Side-chain changes in a minibinder against a Pvc16 N-terminal domain-containing protein

The target is a Pvc16 N-terminal domain-containing protein from Pseudonocardiaceae.

Target sequence: MITEVDDALCRLFGRQMPEGTVVRLDPPKPTWQTERPSNTIDLFLFGLQDDTGAPPQGEPVRRCELSYLVTARAEKIHEEHRLLDRALRTAMFSGTLPDDCMPAALAVTDQPVYLKIANTGPGSLWTSLGMPARAAFVMNVSVPVLPEAATNSRRNPRRVWETP

Starting binder sequence: GRFLVLVEYDGRREYVTVRVEGAEADSDDELARRLVEAAARVLGLRLADYTASAYRDEDDPDGNEFLVRFRRRPQ

Predicted structure:
């Protein structure tokens, strides 16, 4: 479930970013202060909790809330802010995970994956990580969960090129 | 055209957005080669140090997503 959501979010955010942008799942690192990054969006999963919404009567599906710290990095501060603005708008206006980003393991539930900007900013998280704050937001993702792991329907990749 | 490339390298999985002009005229293998080069450039990977395999997702309805796997060449 978690890795399927990670991939789906990276797909959603990646298609909304300018060319040359990397989307990945790294936690914030102390080396960020000295790195010269390519344009990057990091979606760091830092929290999981049971969603308080009770399932309908007789429904086996539960919900889990995944909390992601969303950061942007670029060579220049205004470029970082442009990337972060795109990421924020992606989260705000998607509202749910689109069907073409939905992993098969979650699609079988016929329930949406919701995206919400958290009301609480990331300030305490930077303190807990022992890092200087930078511009970021927290995204809460509500995910349907089955009691037994569904068999993943992997994408069907076909090799079309290889180095000699 | 605008492509989304899932890249696997050095134990990492990352998505890279790239643009390739004139992609409509390319065969799949020519397009894939161009995407590998673009992704390597964005990630700072030297093709002298890596082999690469590129894959098209048969289930991708827009035809704009690829998987690229880089593996370090043996020393």

All structures and binding outcomes described here come from computation, and none has been measured in an experiment.

Round 1 applies R12I, L43M and D57L to the starting design, the initial baseline, and the variant scores below it. In the binder's second strand, Ile12 gives up the salt bridge from Arg12 to target Asp26. Met43, in the helix, lies against target Val22 as leucine does. In the third strand, Leu57 trades a salt bridge with target Arg155 for added contact with Pro157. The lost charge pairs may be the cost, but the individual effects cannot be separated.

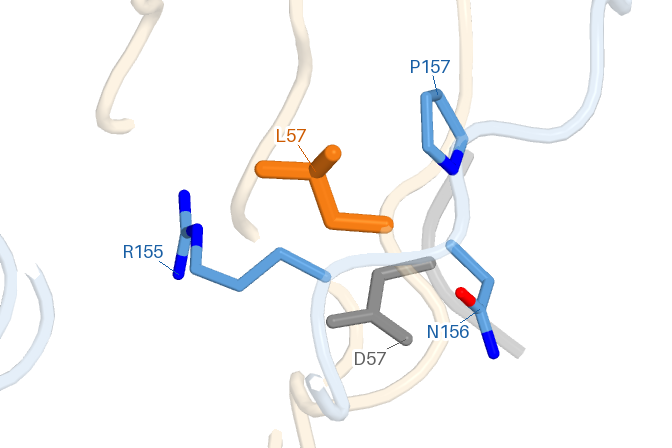
D57L is shown beside target Arg155, Asn156 and Pro157, with the old side chain gray, the new one orange and target residues blue. Throughout, dashed lines are the polar contacts of just the one model drawn; a bond that most other predictions lack is treated as absent in the text.

Round 2 combines L4Y, Y55V and R56V, and the result is expected to be a much weaker binder. In the baseline, first-strand Leu4 rests against target Arg11 and Gly14, third-strand Tyr55 covers target Pro157 through Arg159, and binder Arg56 pairs its backbone with target Arg158. The variant cannot be placed reliably on the target, so crowding at position 4 and lost surface at 55 are only possible causes.

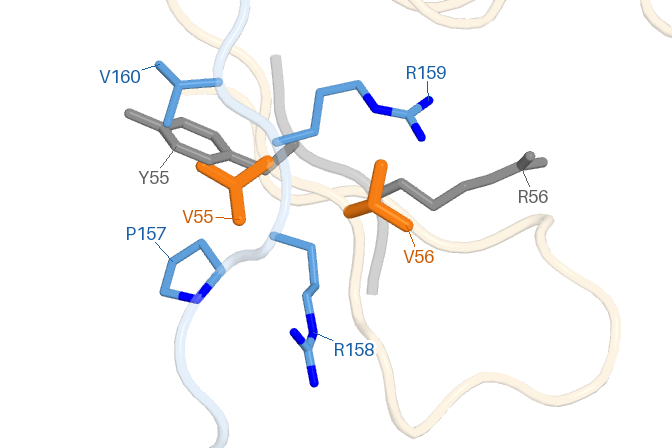
Y55V and R56V are shown with target Pro157 through Val160.

In round 3, D29A comes out ahead in the prediction and becomes the baseline. This binder helix position only grazes target Val160 and Trp161, whether it holds aspartate or alanine. Removing a charge beside these nonpolar residues plausibly makes them easier to bury. Binder Asp59 also gains a hydrogen bond to target Asn156.

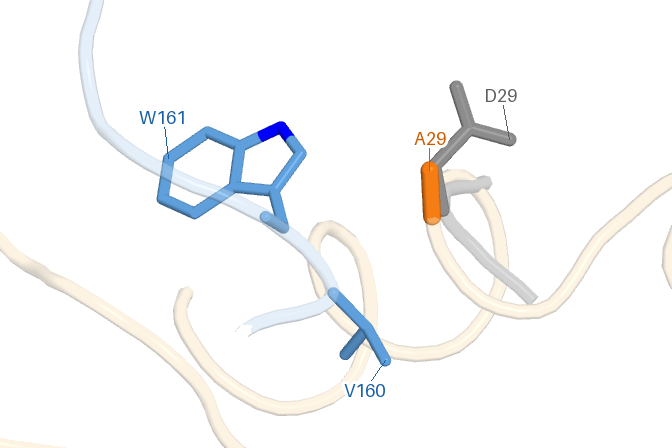
D29A is shown near target Val160 and Trp161.

Round 4 tests R13F, which scores far below the baseline. Arg13, in the binder's second strand, forms a salt bridge with Asp7 on a target helix. Phenylalanine offers that carboxylate neither a positive charge nor a hydrogen bond, which may be why no dependable model of the complex emerges.

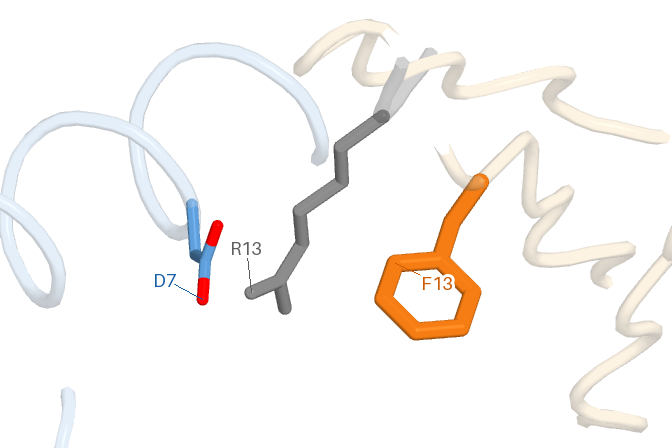
R13F is overlaid on the baseline pose beside target Asp7.

L43A, in round 5, is expected to hurt. Leu43 reaches from the binder helix to target Val22, whereas alanine is too short to hold this hydrophobic contact. Neighboring binder Val42 also loses touch with target Gly20, suggesting that this end of the helix sits less snugly.

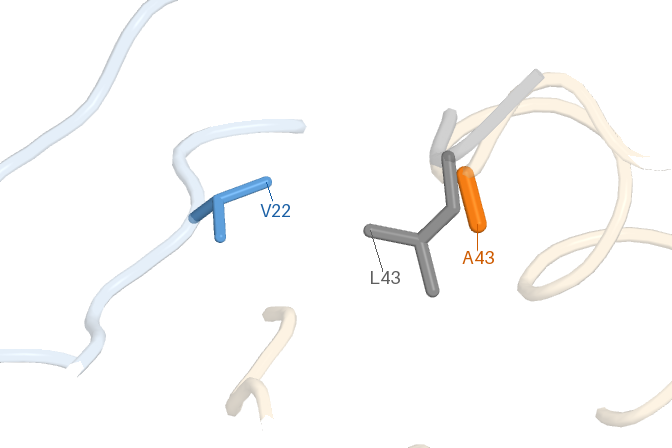
L43A is shown with target Val22.

Round 6 introduces A52G, and the design comes out behind in the prediction. This third-strand position keeps its backbone hydrogen bonds to target Thr163, but the helix contacts shift: binder Ala32 moves from target Trp161 to Val160, and binder Asp28 leaves Val160. Glycine's flexibility may loosen the strand and its surroundings.

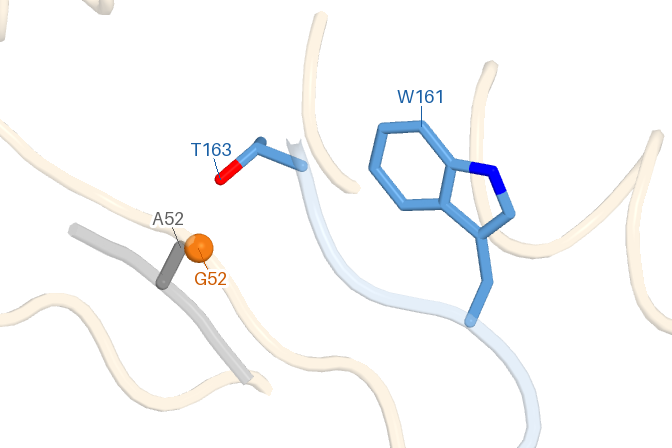
A52G is shown beside target Trp161 and Thr163.

With R13N in round 7, the design is expected to be a weaker binder. The salt bridge to target Asp7 disappears, and Asn13 finds no lasting partner. Polarity alone seems insufficient here, since asparagine lacks both the reach and the charge of arginine.

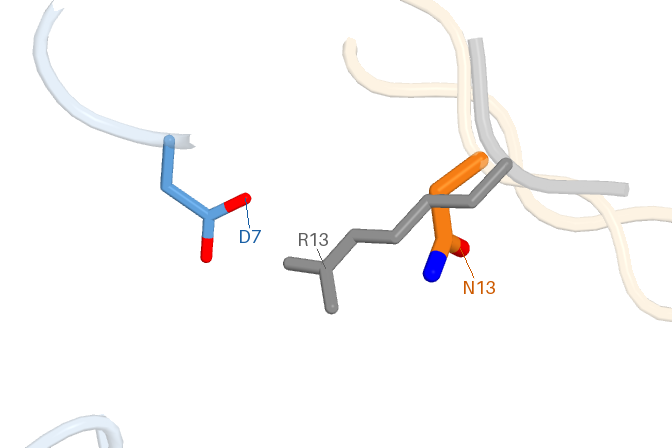
R13N is shown with target Asp7.

Round 8 makes the change R13P and scores far below the baseline. Again the link to target Asp7 is lost with nothing in its place. Proline also lacks a backbone amide hydrogen and fits poorly in strands, which could explain why it costs more than asparagine.

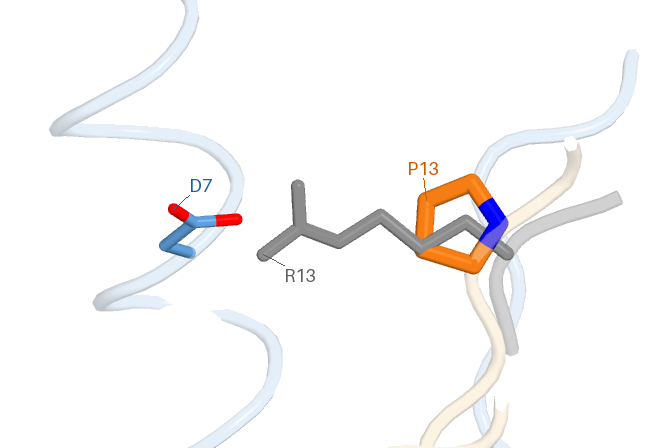
R13P is shown with target Asp7.

In round 9, D28L is expected to hurt greatly. In the baseline, Asp28 on the binder helix forms a salt bridge with target Arg158 and touches Val160. Leucine could in principle keep the nonpolar contact but cannot pair with the arginine. The variant has no trustworthy bound arrangement, so this explanation remains an inference.

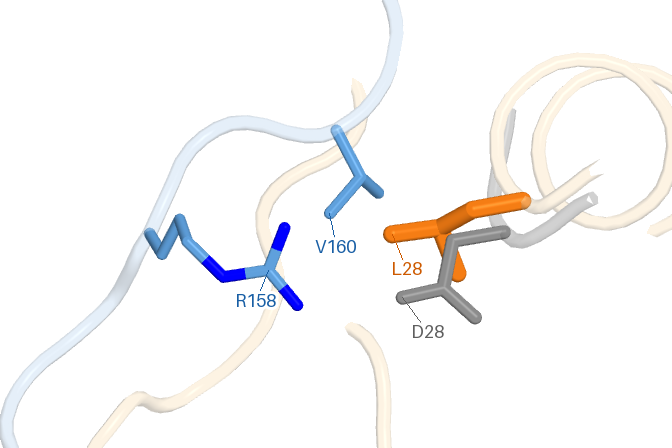
D28L is overlaid on the baseline pose near target Arg158 and Val160.

Round 10 brings together R2E, A29W and A32W, and comes out far behind in the prediction. First-strand Arg2 donates hydrogen bonds to the target backbone around Met17, while Glu2 cannot and merely brushes target Glu19, a like charge. Both new helix tryptophans contact target Trp161, but binder Asp28 loses its hold on target Arg158 and Val160. The charge reversal, the added bulk or both could be responsible.

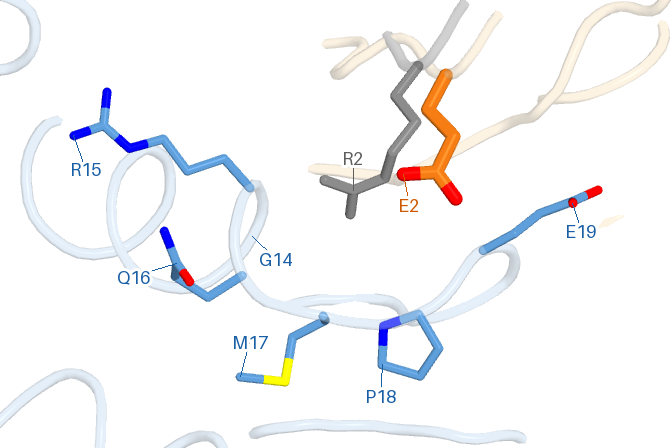
R2E is shown with target Gly14 through Glu19.

The round 11 variant, A52E, is expected to be a far weaker binder. Binder Ala52 engages target Thr163 through its backbone, and with glutamate the complex is no longer modelled with confidence. A long acidic side chain may disturb the strand pairing or be repelled by nearby target Glu162.

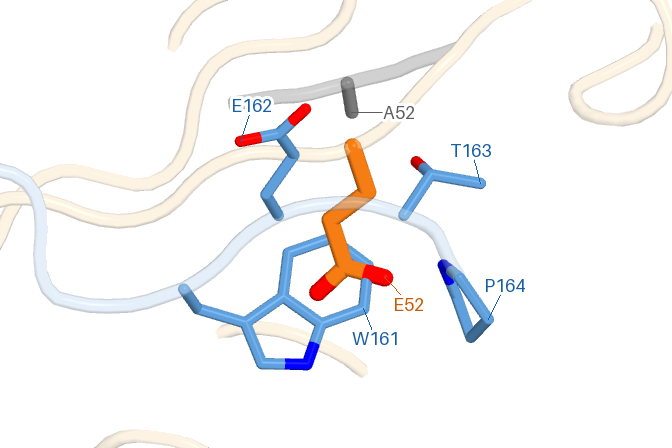
A52E is overlaid on the baseline pose with target Trp161 through Pro164.

Round 12 tests A54S, which scores below the baseline. Either residue at this third-strand position pairs its backbone with target Val160 and Trp161, so the contacts do not explain the result. One possibility is the cost of placing a hydroxyl in nonpolar surroundings.

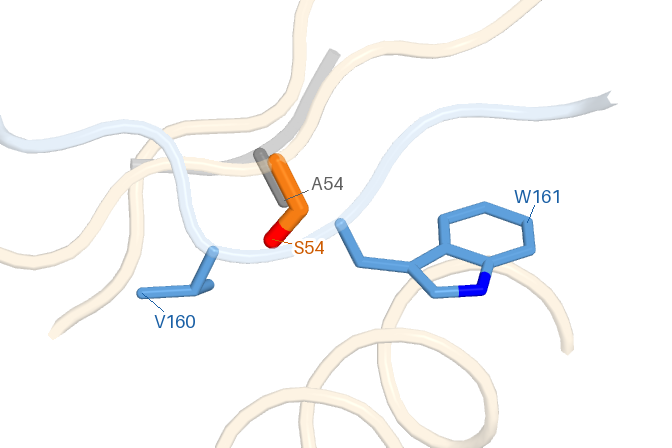
A54S is shown beside target Val160 and Trp161.

V42S, in round 13, is expected to hurt. Val42 on the binder helix lies against target Gly20. Serine keeps that contact and adds hydrogen bonds, to the Gly20 backbone and from its own backbone to target Ser38. These apparently do not repay the loss of valine's nonpolar surface, perhaps because water can satisfy the same groups.

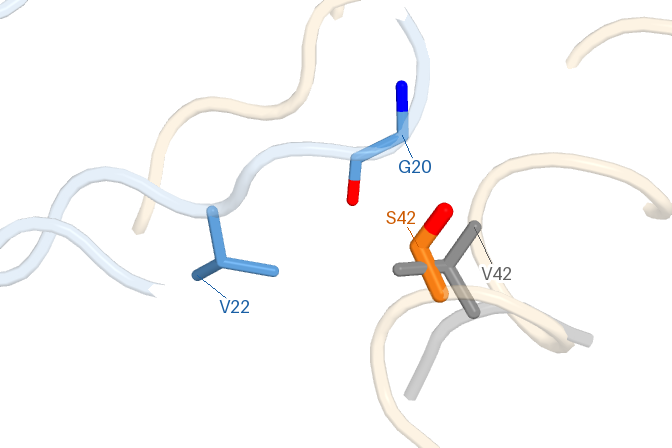
V42S is shown with target Gly20 and Val22.

In round 14, D57F is expected to give a stronger binder, and it is carried forward with D29A. The third-strand aspartate's salt bridge to target Arg155 gives way to a ring lying against Arg155 and Pro157, both of which offer surfaces suited to an aromatic group. Binder Ala54 and Arg56 gain contact with target Trp161 and Val160, respectively, although hydrogen bonds to target Asn156 are lost. This result hints that losing Asp57 is not what holds back the round 1 variant.

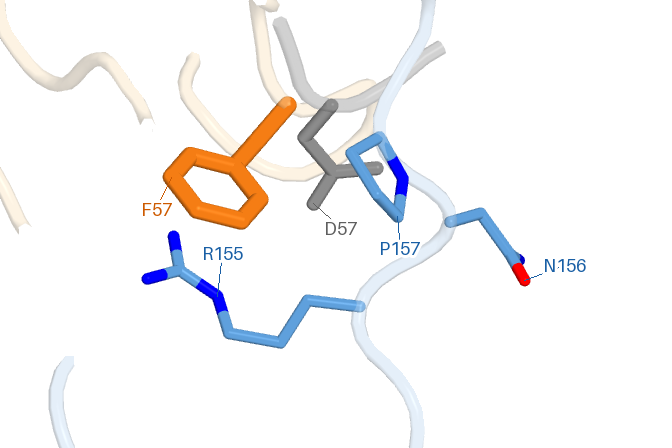
D57F is shown beside target Arg155, Asn156 and Pro157.

Round 15 combines E14D, T17A and D26L, scores above the baseline and replaces it. In the second strand, the shorter Asp14 keeps the contact with target Val22 and the salt bridge to Arg24, but no longer sits close to the negative target Asp26. Ala17 retains backbone pairing with target Gly20 and Thr21 while giving up threonine's hydrogen bond to Gly14 and contact with Glu19. The binder's own position 26, in a loop, has no consistent target contact before or after. Reduced repulsion is a plausible benefit, though no single change can be credited.

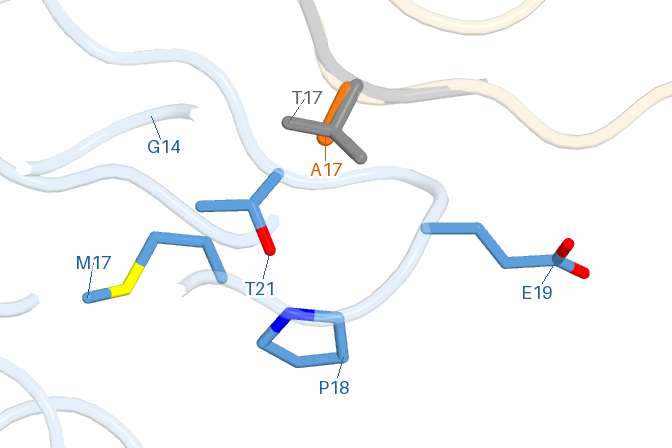
T17A is shown with target Gly14, Met17, Pro18, Glu19 and Thr21.

Round 16 applies Y15W, G22A and Y55W, and scores about level with the baseline, which is retained. Like tyrosine, second-strand Trp15 rests on target Cys10 and Arg11 and pairs with the Val23 backbone. Third-strand Trp55 covers the same target stretch as before, Pro157 through Arg159, and binder loop position 22 stays off the interface. New contacts elsewhere, including a salt bridge from binder Glu65 to target Arg15, bring no net advantage.

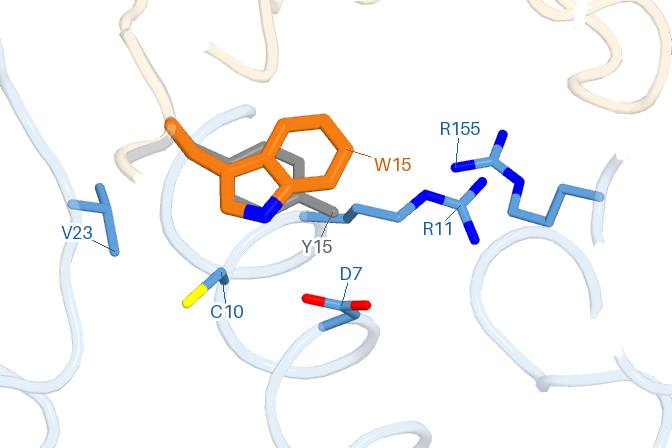
Y15W is shown among target Asp7, Cys10, Arg11, Val23 and Arg155.

The best design overall is the round 15 variant, which carries E14D, T17A, D26L, D29A and D57F. It is expected to be a much stronger binder than the starting design, and its interface is modelled with confidence.

Final binder sequence: GRFLVLVEYDGRRDYVAVRVEGAEALSDAELARRLVEAAARVLGLRLADYTASAYRFEDDPDGNEFLVRFRRRPQ

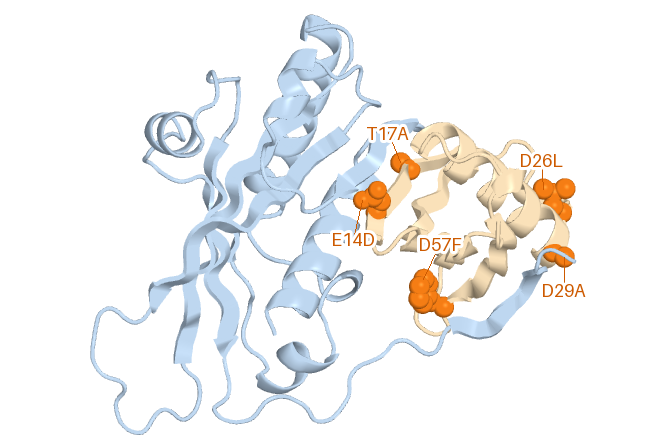
The whole final complex is shown with the target pale blue, the binder pale orange and the side chains that differ from the start as orange spheres.

The predictions favor a binder that pairs its backbone with two target strands: binder positions 15 and 17 with the target's Gly20 to Val23 segment, and positions 52, 54 and 56 with its Arg158 to Thr163 segment. Along the first, they favor binder Arg13 opposite target Asp7, an acid at 14 opposite target Arg24, and nonpolar Val42 and Leu43 over target Gly20 and Val22. Along the second, they favor alanine at binder positions 29, 52 and 54, aspartate over leucine at 28, and phenylalanine at 57 against target Arg155 and Pro157. Tyrosine serves at 15 and 55, where tryptophan shows no advantage in the combination tested.

The changes to avoid, according to the predictions, are removing the positive charge at 13, shortening Leu43, placing serine at 42 or 54, and putting glycine or glutamate at 52. Charge reversal at 2, added bulk at 4, 29 and 32, isoleucine at 12, and valine at 55 and 56 also warrant caution, although each is tested only alongside other changes.